The target was an HTH merR-type domain-containing protein from Microbacteriaceae.

Target sequence: MRIGEVSRRSGVSARSLRYYEQLGLISSERESNGYRRYDDVAVERAIVIQLLFGMDFPREIVTSVLACTGDAPAEAHDALAEQLTRVREDLSARIATLTATRRSIDEFLAERAA

Starting nanobody, numbered sequentially along the chain: QVQLQESGGGLVQAGGSLRLSCAASGTDVSLNTTGWYRQAPGKEREFVATIYSSGSTNYADSVKGRFTISRDNAKNTVYLQMNSLKPEDTAVYYCAVTRLSKRSFFDYTRYWGQGTQVTVSS

A model of the two together, with the target as the first chain:
């Protein structure tokens, strides 16, 4: 199928699909006329890639997820789990900082109301 | 389980406006990707607009500048503001929530509403 149909089926813009292809996250075949042809797997991958980027996951995580397709060895799944653990720890640290900031704002607002 | 209820469809003259609502239950719209799709008679269902969990948005080229997707996390509801409506916008509009499978990052589940009819007369 052509990029326009992939876009319609996946809900991913053609610009984003080209970007995903440039990153090596989806694949196409060049036809003799220069057009790119995508398969049904490209639609499913585009949806997953969009979901991961929409959650602000780093490109490294997105790449690792796609490397863990059904035939991937156990080592690839273990590597992904380690990366996700580090991301979770980083997110927890950021949440703590943001929570402290929010508490400072709450205290300021409470004093103004007093 | 996950349920989506669209509302706000109807008949409107060209150049008019409508606001569609998608009320969700059984899932949190702030943690998922929510989108609007439409299907005109005899045509395949097509993408209209998406809002990601991050709040970033994406639009089909045919609706850019006229349609705005937004989210109210407190009401667990996603909206589609449709301005400058054209007869070619006539379709059944569907809300869809897409979320990653809990068992794997390789799969997703997409949940659909029953649809709401939008008819734009000239």
């Amino acid at each position: 199928m052509r990029i326009g149909e992939v876009s319609r089926r996946s809900g991913v813009s053609a610009r984003s699909l080209r970007y995903y292809e440039q990153l090596g996250l989806i694949s196409s075949e060049r036809e003799s006329n220069g057009y790119r042809r995508y398969d049904d797997v490209a639609v499913e991958r585009a949806i997953v890639i969009q979901l991961l980027f929409g959650m602000d996951f780093p490109r490294e995580i997105v790449t690792s997820v796609l490397a863990c397709t059904g035939d991937a060895p156990a080592e690839a799944h273990d590597a992904l789990a380690e990366q996700l653990t580090r991301v979770r720890e980083d997110l927890s640290a950021r949440i703590a900082t943001l929570t402290a900031t929010r508490r400072s704002i709450d205290e300021f607002l409470a004093e103004r109301a007093a | 389980q996950v349920q989506l209820q669209e509302s706000g469809g109807g008949l409107v003259q060209a150049g008019g406006s409508l606001r569609l609502s998608c009320a969700a239950s059984g899932t949190d719209v702030s943690l998922n990707t929510t989108g609007w799709y439409r299907q005109a008679p005899g045509k395949e269902r097509e993408f209209v607009a998406t809002i990601y969990s991050s709040g970033s948005t994406n639009y089909a080229d045919s609706v850019k500048g006229r349609f705005t997707i937004s989210r109210d996390n407190a009401k667990n509801t996603v909206y589609l503001q449709m301005n400058s409506l054209k007869p070619e916008d006539t379709a059944v509009y569907y809300c869809a929530v897409t979320r990653l499978s809990k068992r794997s990052f390789f799969d997703y589940t997409r949940y659909w509403g029953q649809g709401t009819q939008v008819t734009v007369s000239s």

All structures and binding outcomes described here were computed, and none was measured.

## Round 1: L100M

L100M left predicted affinity essentially unchanged and was not kept. In CDR3, methionine lay against target Leu51 and Leu52 as leucine had, suggesting that either hydrophobic side chain suited this helical surface.

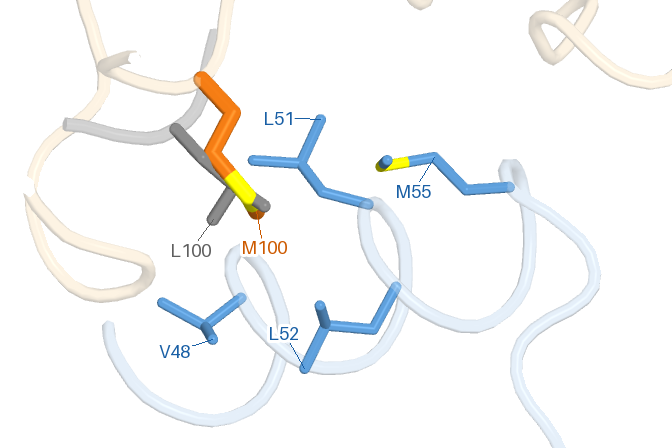
L100M near target Val48, Leu51, Leu52 and Met55, with the old side chain gray, the new one orange and target residues blue. In every panel, a dashed line is a polar contact in that particular model; the discussion ignores those that don't recur across predictions.

## Round 2: S54A

S54A, in CDR2, was predicted to be tolerated without benefit and was set aside. Serine had only grazed target Gly54, whereas alanine formed a main-chain hydrogen bond with it, an interaction that needs no particular side chain.

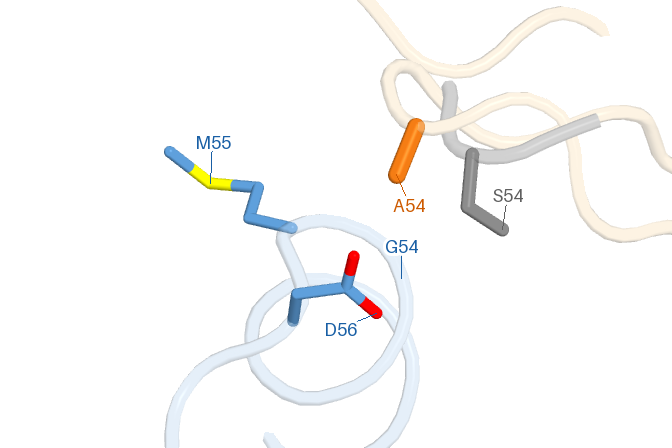
S54A beside target Gly54, Met55 and Asp56.

## Round 3: S53R + L100T

With S53R + L100T, predicted affinity held steady, and neither mutation was adopted. In CDR2, Arg53 traded serine's hydrogen bond to the target Gly54 backbone for packing against Gly54 and Met55. The smaller Thr100 retained target Leu51 but lost Leu52.

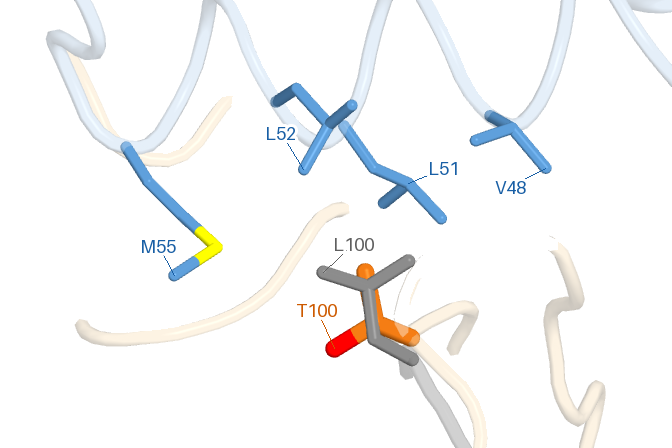
L100T with target Val48, Leu51, Leu52 and Met55.

## Round 4: F105W + Y108N

Predicted affinity fell with the CDR3 pair F105W + Y108N, which was discarded. Phe105 had nestled against target Phe57, Val65 and Leu84, while Tyr108 had contacted Ile47 and hydrogen-bonded to Glu44. The variant could not be placed reliably, so crowding by tryptophan and loss of the tyrosine ring both remained possible causes.

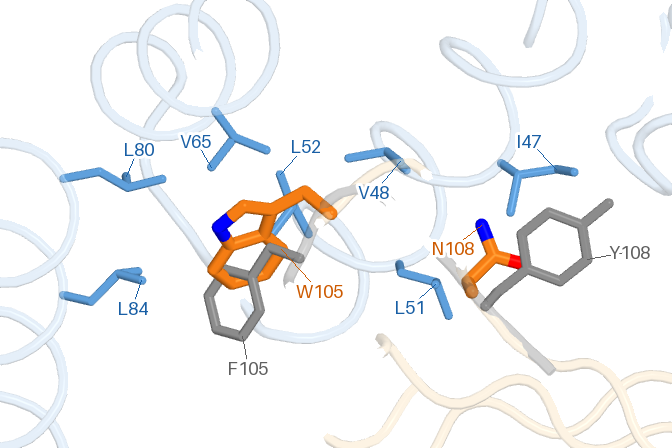
F105W + Y108N among target Ile47, Val48, Leu51, Leu52, Val65, Leu80 and Leu84.

## Round 5: F106S + R110W

F106S + R110W, also in CDR3, was predicted to bind more weakly and was dropped. Phe106 had covered target Val65, Cys68 and Thr69, and Arg110 had brushed Arg9, Ser10 and Ile47. No dependable binding geometry emerged, and the two effects could not be separated.

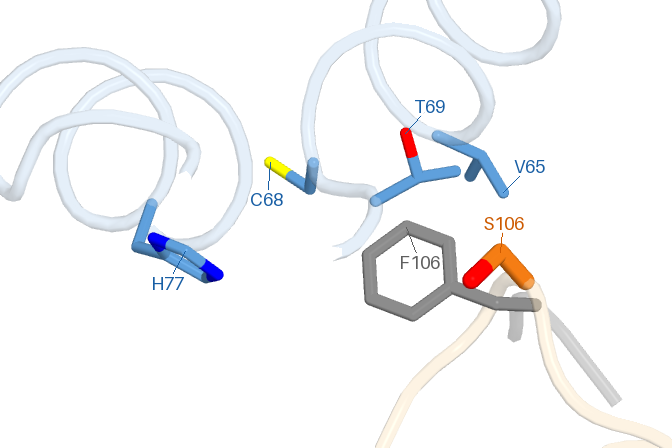
F106S near target Val65, Cys68, Thr69 and His77.

## Round 6: N58Y

N58Y decreased predicted affinity and was rejected. The CDR2 asparagine had hydrogen-bonded to the backbone of target Gly11 and rested against Ser13. The variant's placement was uncertain, but a bulky ring may have fitted this loop less well than a compact polar group.

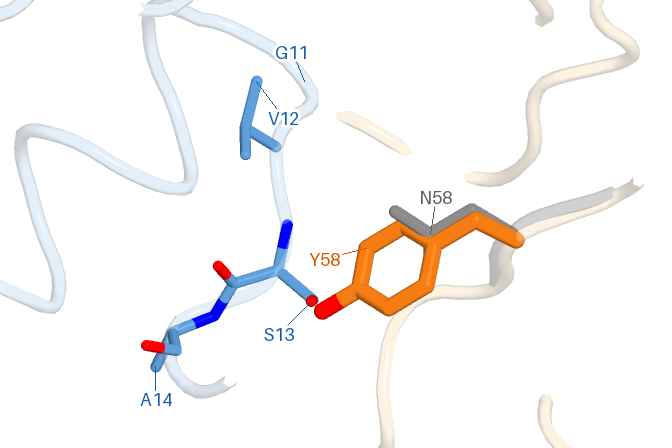
N58Y laid onto the earlier design's pose, beside target Gly11, Val12, Ser13 and Ala14.

## Round 7: T33N

T33N increased predicted affinity and entered the working design. Threonine in CDR1 had scarcely reached target Leu51; asparagine packed against it and hydrogen-bonded to Gln50, plausibly because its amide extended farther. Binder Phe105 also gained contact with target Leu52.

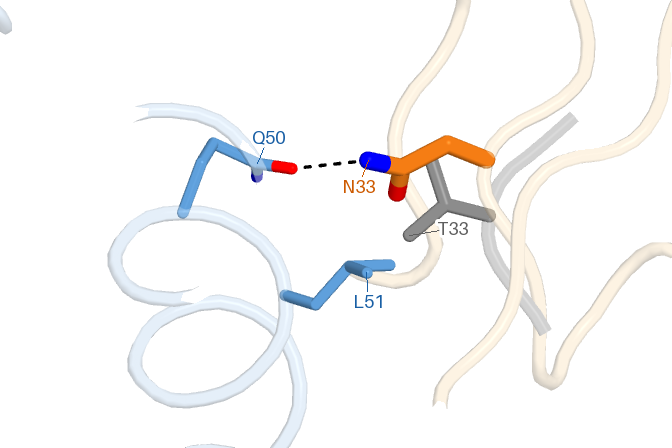
T33N beside target Gln50 and Leu51.

## Round 8: Y52T + Y108F

Y52T + Y108F was predicted to bind more tightly, and both mutations were carried forward. In CDR2, Thr52 gave up tyrosine's hydrogen bond to the target Gly11 backbone, stayed against Gln50 and added Gly54. Phe108 still lay on target Glu44 and Ile47 without the hydroxyl bond to Glu44, which therefore seemed dispensable. Framework Tyr37 and Glu46 gained contacts with target Gly11 and Arg8, respectively, while binder Asn58 lost its bond to Gly11. Neither mutation could be credited alone.

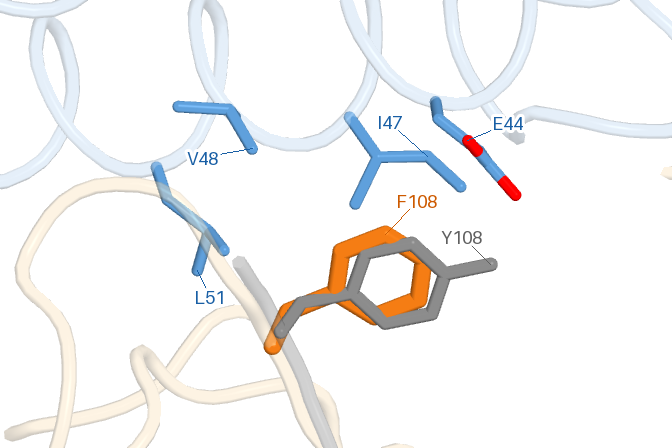
Y108F with target Glu44, Ile47, Val48 and Leu51.

## Round 9: R110K

R110K was predicted to be damaging, so arginine stayed. By now Arg110 hydrogen-bonded to the backbone of target Ser10, whereas lysine found no lasting partner. Binder Phe47 also lost a main-chain bond to target Arg8. Since charge was preserved, the reach and hydrogen-bonding geometry of the guanidinium group probably mattered.

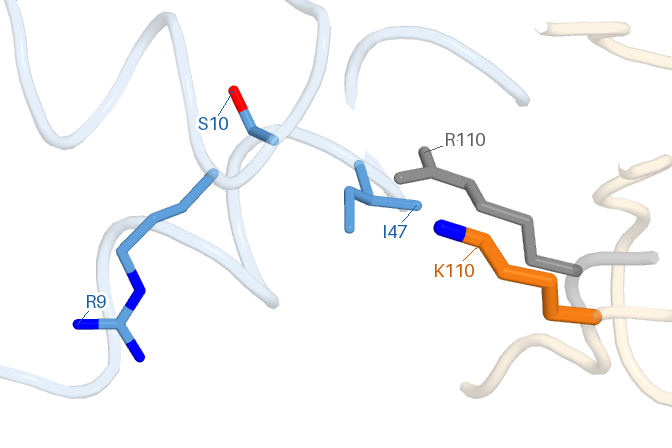
R110K near target Arg9, Ser10 and Ile47.

## Round 10: S53K + L100I

Predicted affinity fell sharply with S53K + L100I, and the pair was discarded. Lys53 lost serine's bond to the target Gly54 backbone and only skimmed Gly54 and Met55, while binder Thr52 slipped off Gly54. Ile100 contacted target Leu51 and Leu52, where leucine had lately touched Leu51 and Met55. These shifts did not readily explain so large a loss, given the similar pair tolerated in round 3.

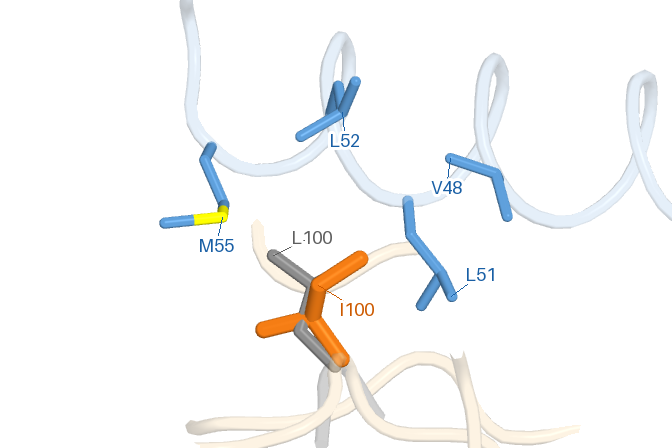
L100I among target Val48, Leu51, Leu52 and Met55.

## Round 11: R99Y + F105L

R99Y + F105L made no clear difference to predicted affinity and was not retained. Tyr99 in CDR3 remained as peripheral to target Leu51 as arginine had been. Leu105 kept target Val65 and Leu84 but lost Leu52 and Phe57, while binder Phe106 picked up target Leu80. A smaller hydrophobic residue thus appeared adequate in this pairing.

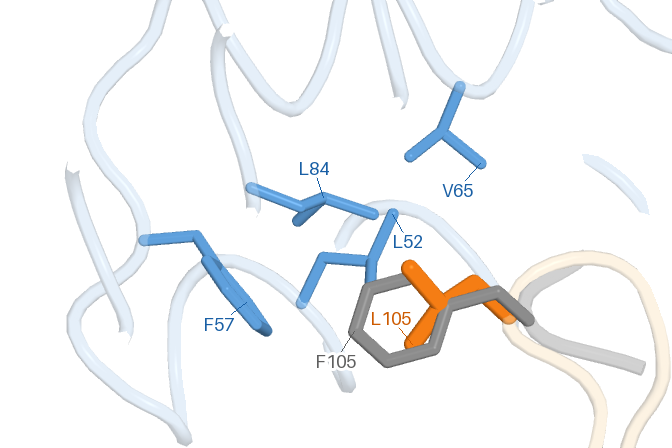
F105L with target Leu52, Phe57, Val65 and Leu84.

## Round 12: N33T

The reversion N33T was predicted to be tolerated, with no gain, and Asn33 remained. Asparagine's packing on target Leu51 gave way to glancing contact with Gln50 and Leu51. Binder Ser53 and Ser54 lost interactions with target Gly54, while binder Thr50 gained packing on Gly11. The advantage seen in round 7 may therefore have depended on the surrounding sequence.

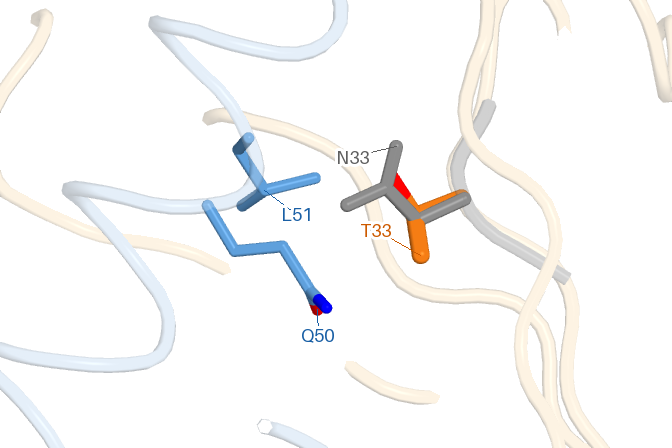
N33T next to target Gln50 and Leu51.

## Round 13: L100A + R110H

L100A + R110H was predicted to bind much more weakly and was rejected. The mutations removed the leucine that lay on target Leu51 and Met55 and the arginine that bonded to the Ser10 backbone. The complex could not be modelled with confidence, and either shorter side chain might have been responsible.

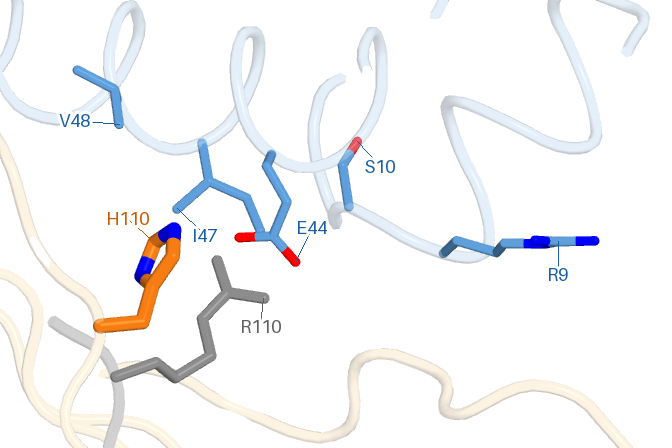
R110H near target Arg9, Ser10, Glu44, Ile47 and Val48.

## Round 14: F106T

Predicted affinity stayed level with F106T, which was not adopted. Threonine preserved phenylalanine's contacts with target Cys68 and Thr69 and also reached Val65. This partly polar patch apparently did not require an aromatic ring.

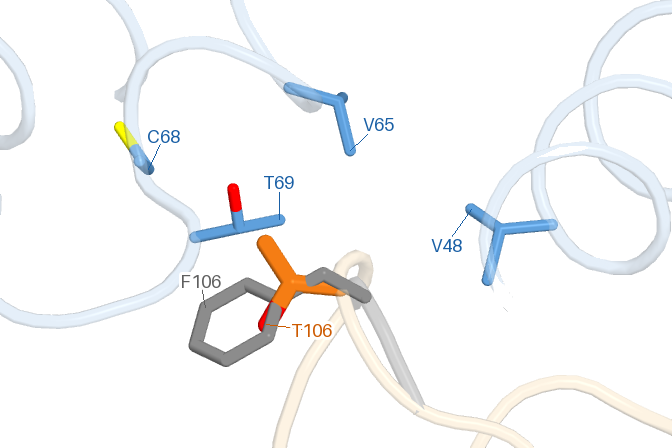
F106T beside target Val48, Val65, Cys68 and Thr69.

## Round 15: N33H

With N33H, predicted affinity decreased, and asparagine was kept. Histidine packed against target Gln50 as well as Leu51, but binder Thr50 and Asn58 lost hydrogen bonds to target Gly11 and Ser16, respectively. The larger ring may have displaced the neighboring CDR2.

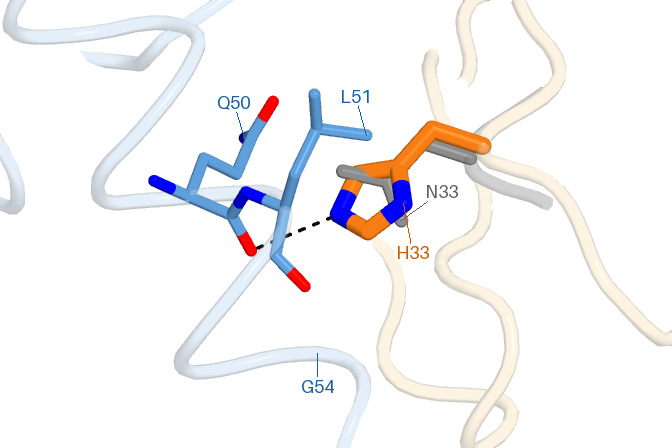
N33H with target Gln50, Leu51 and Gly54.

## Round 16: N58D

Predicted affinity rose with N58D, which joined the working design. Aspartate kept asparagine's hydrogen bonds to target Ser13 and Ser16 and added one to the Ser13 backbone. A carboxylate is a strong acceptor for hydroxyls and backbone NH groups, which likely suited this junction of loop and helix. Binder Phe108 also reached target Val48, and binder Arg110 bonded to the target Arg9 backbone.

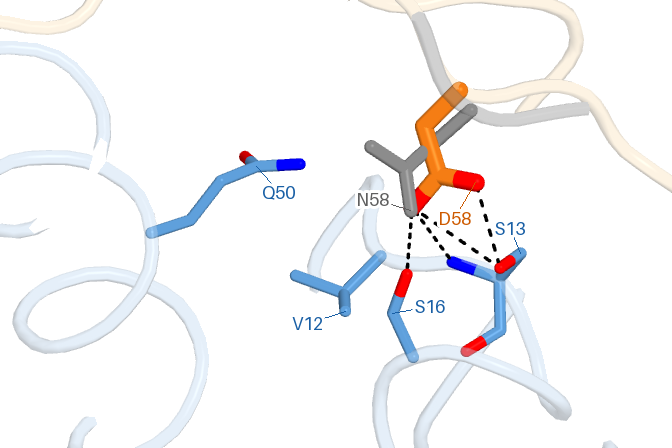
N58D near target Val12, Ser13, Ser16 and Gln50.

## Round 17: R110Y

R110Y was predicted to be severely damaging and was discarded. Arginine had hydrogen-bonded to the backbones of target Arg9 and Ser10, and the tyrosine variant had no trustworthy placement. A rigid ring presumably could not reproduce those bonds, consistent with the losses in every variant that replaced Arg110.

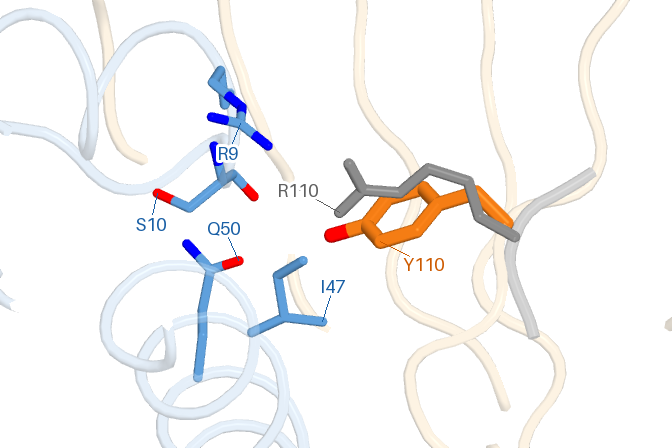
R110Y laid onto the earlier design's pose, near target Arg9, Ser10, Ile47 and Gln50.

## The resulting design and the target's preferences

The best design carried T33N + Y52T + N58D + Y108F. Its predicted affinity was far higher than that of the starting nanobody, although the modelled interface was only moderately confident.

Final sequence: QVQLQESGGGLVQAGGSLRLSCAASGTDVSLNNTGWYRQAPGKEREFVATITSSGSTDYADSVKGRFTISRDNAKNTVYLQMNSLKPEDTAVYYCAVTRLSKRSFFDFTRYWGQGTQVTVSS

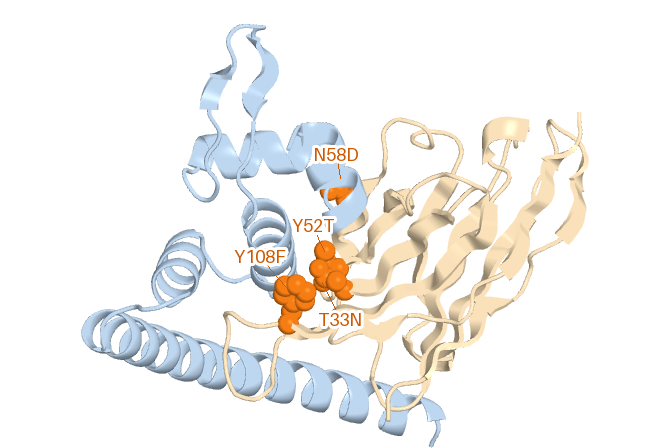
The whole final complex, with the target pale blue, the binder pale orange and side chains differing from the start as orange spheres.

The predictions favored hydrophobic CDR3 side chains over the target's nonpolar surface: leucine or methionine at binder position 100 against target Leu51 and Leu52, Phe105 against Leu52, Phe57, Val65 and Leu84, and Phe108 against Ile47 and Val48. Position 106 accepted threonine, and position 105 accepted leucine alongside R99Y.

Around this core, the predictions favored well-fitted polar groups: binder Asp58 at target Ser13 and Ser16, Arg110 at the Arg9 and Ser10 backbone, and, depending on context, Asn33 at Gln50. Small CDR2 residues at positions 52 to 54 lay against target Gly54, while framework Phe47 covered target Ser7, Arg8 and Gly11 to Ser13.

The clearest changes to avoid were rings at binder positions 33 and 58 and replacement of Arg110, even by lysine. F105W + Y108N and S53K + L100I were also predicted to be damaging, though they were examined only as pairs.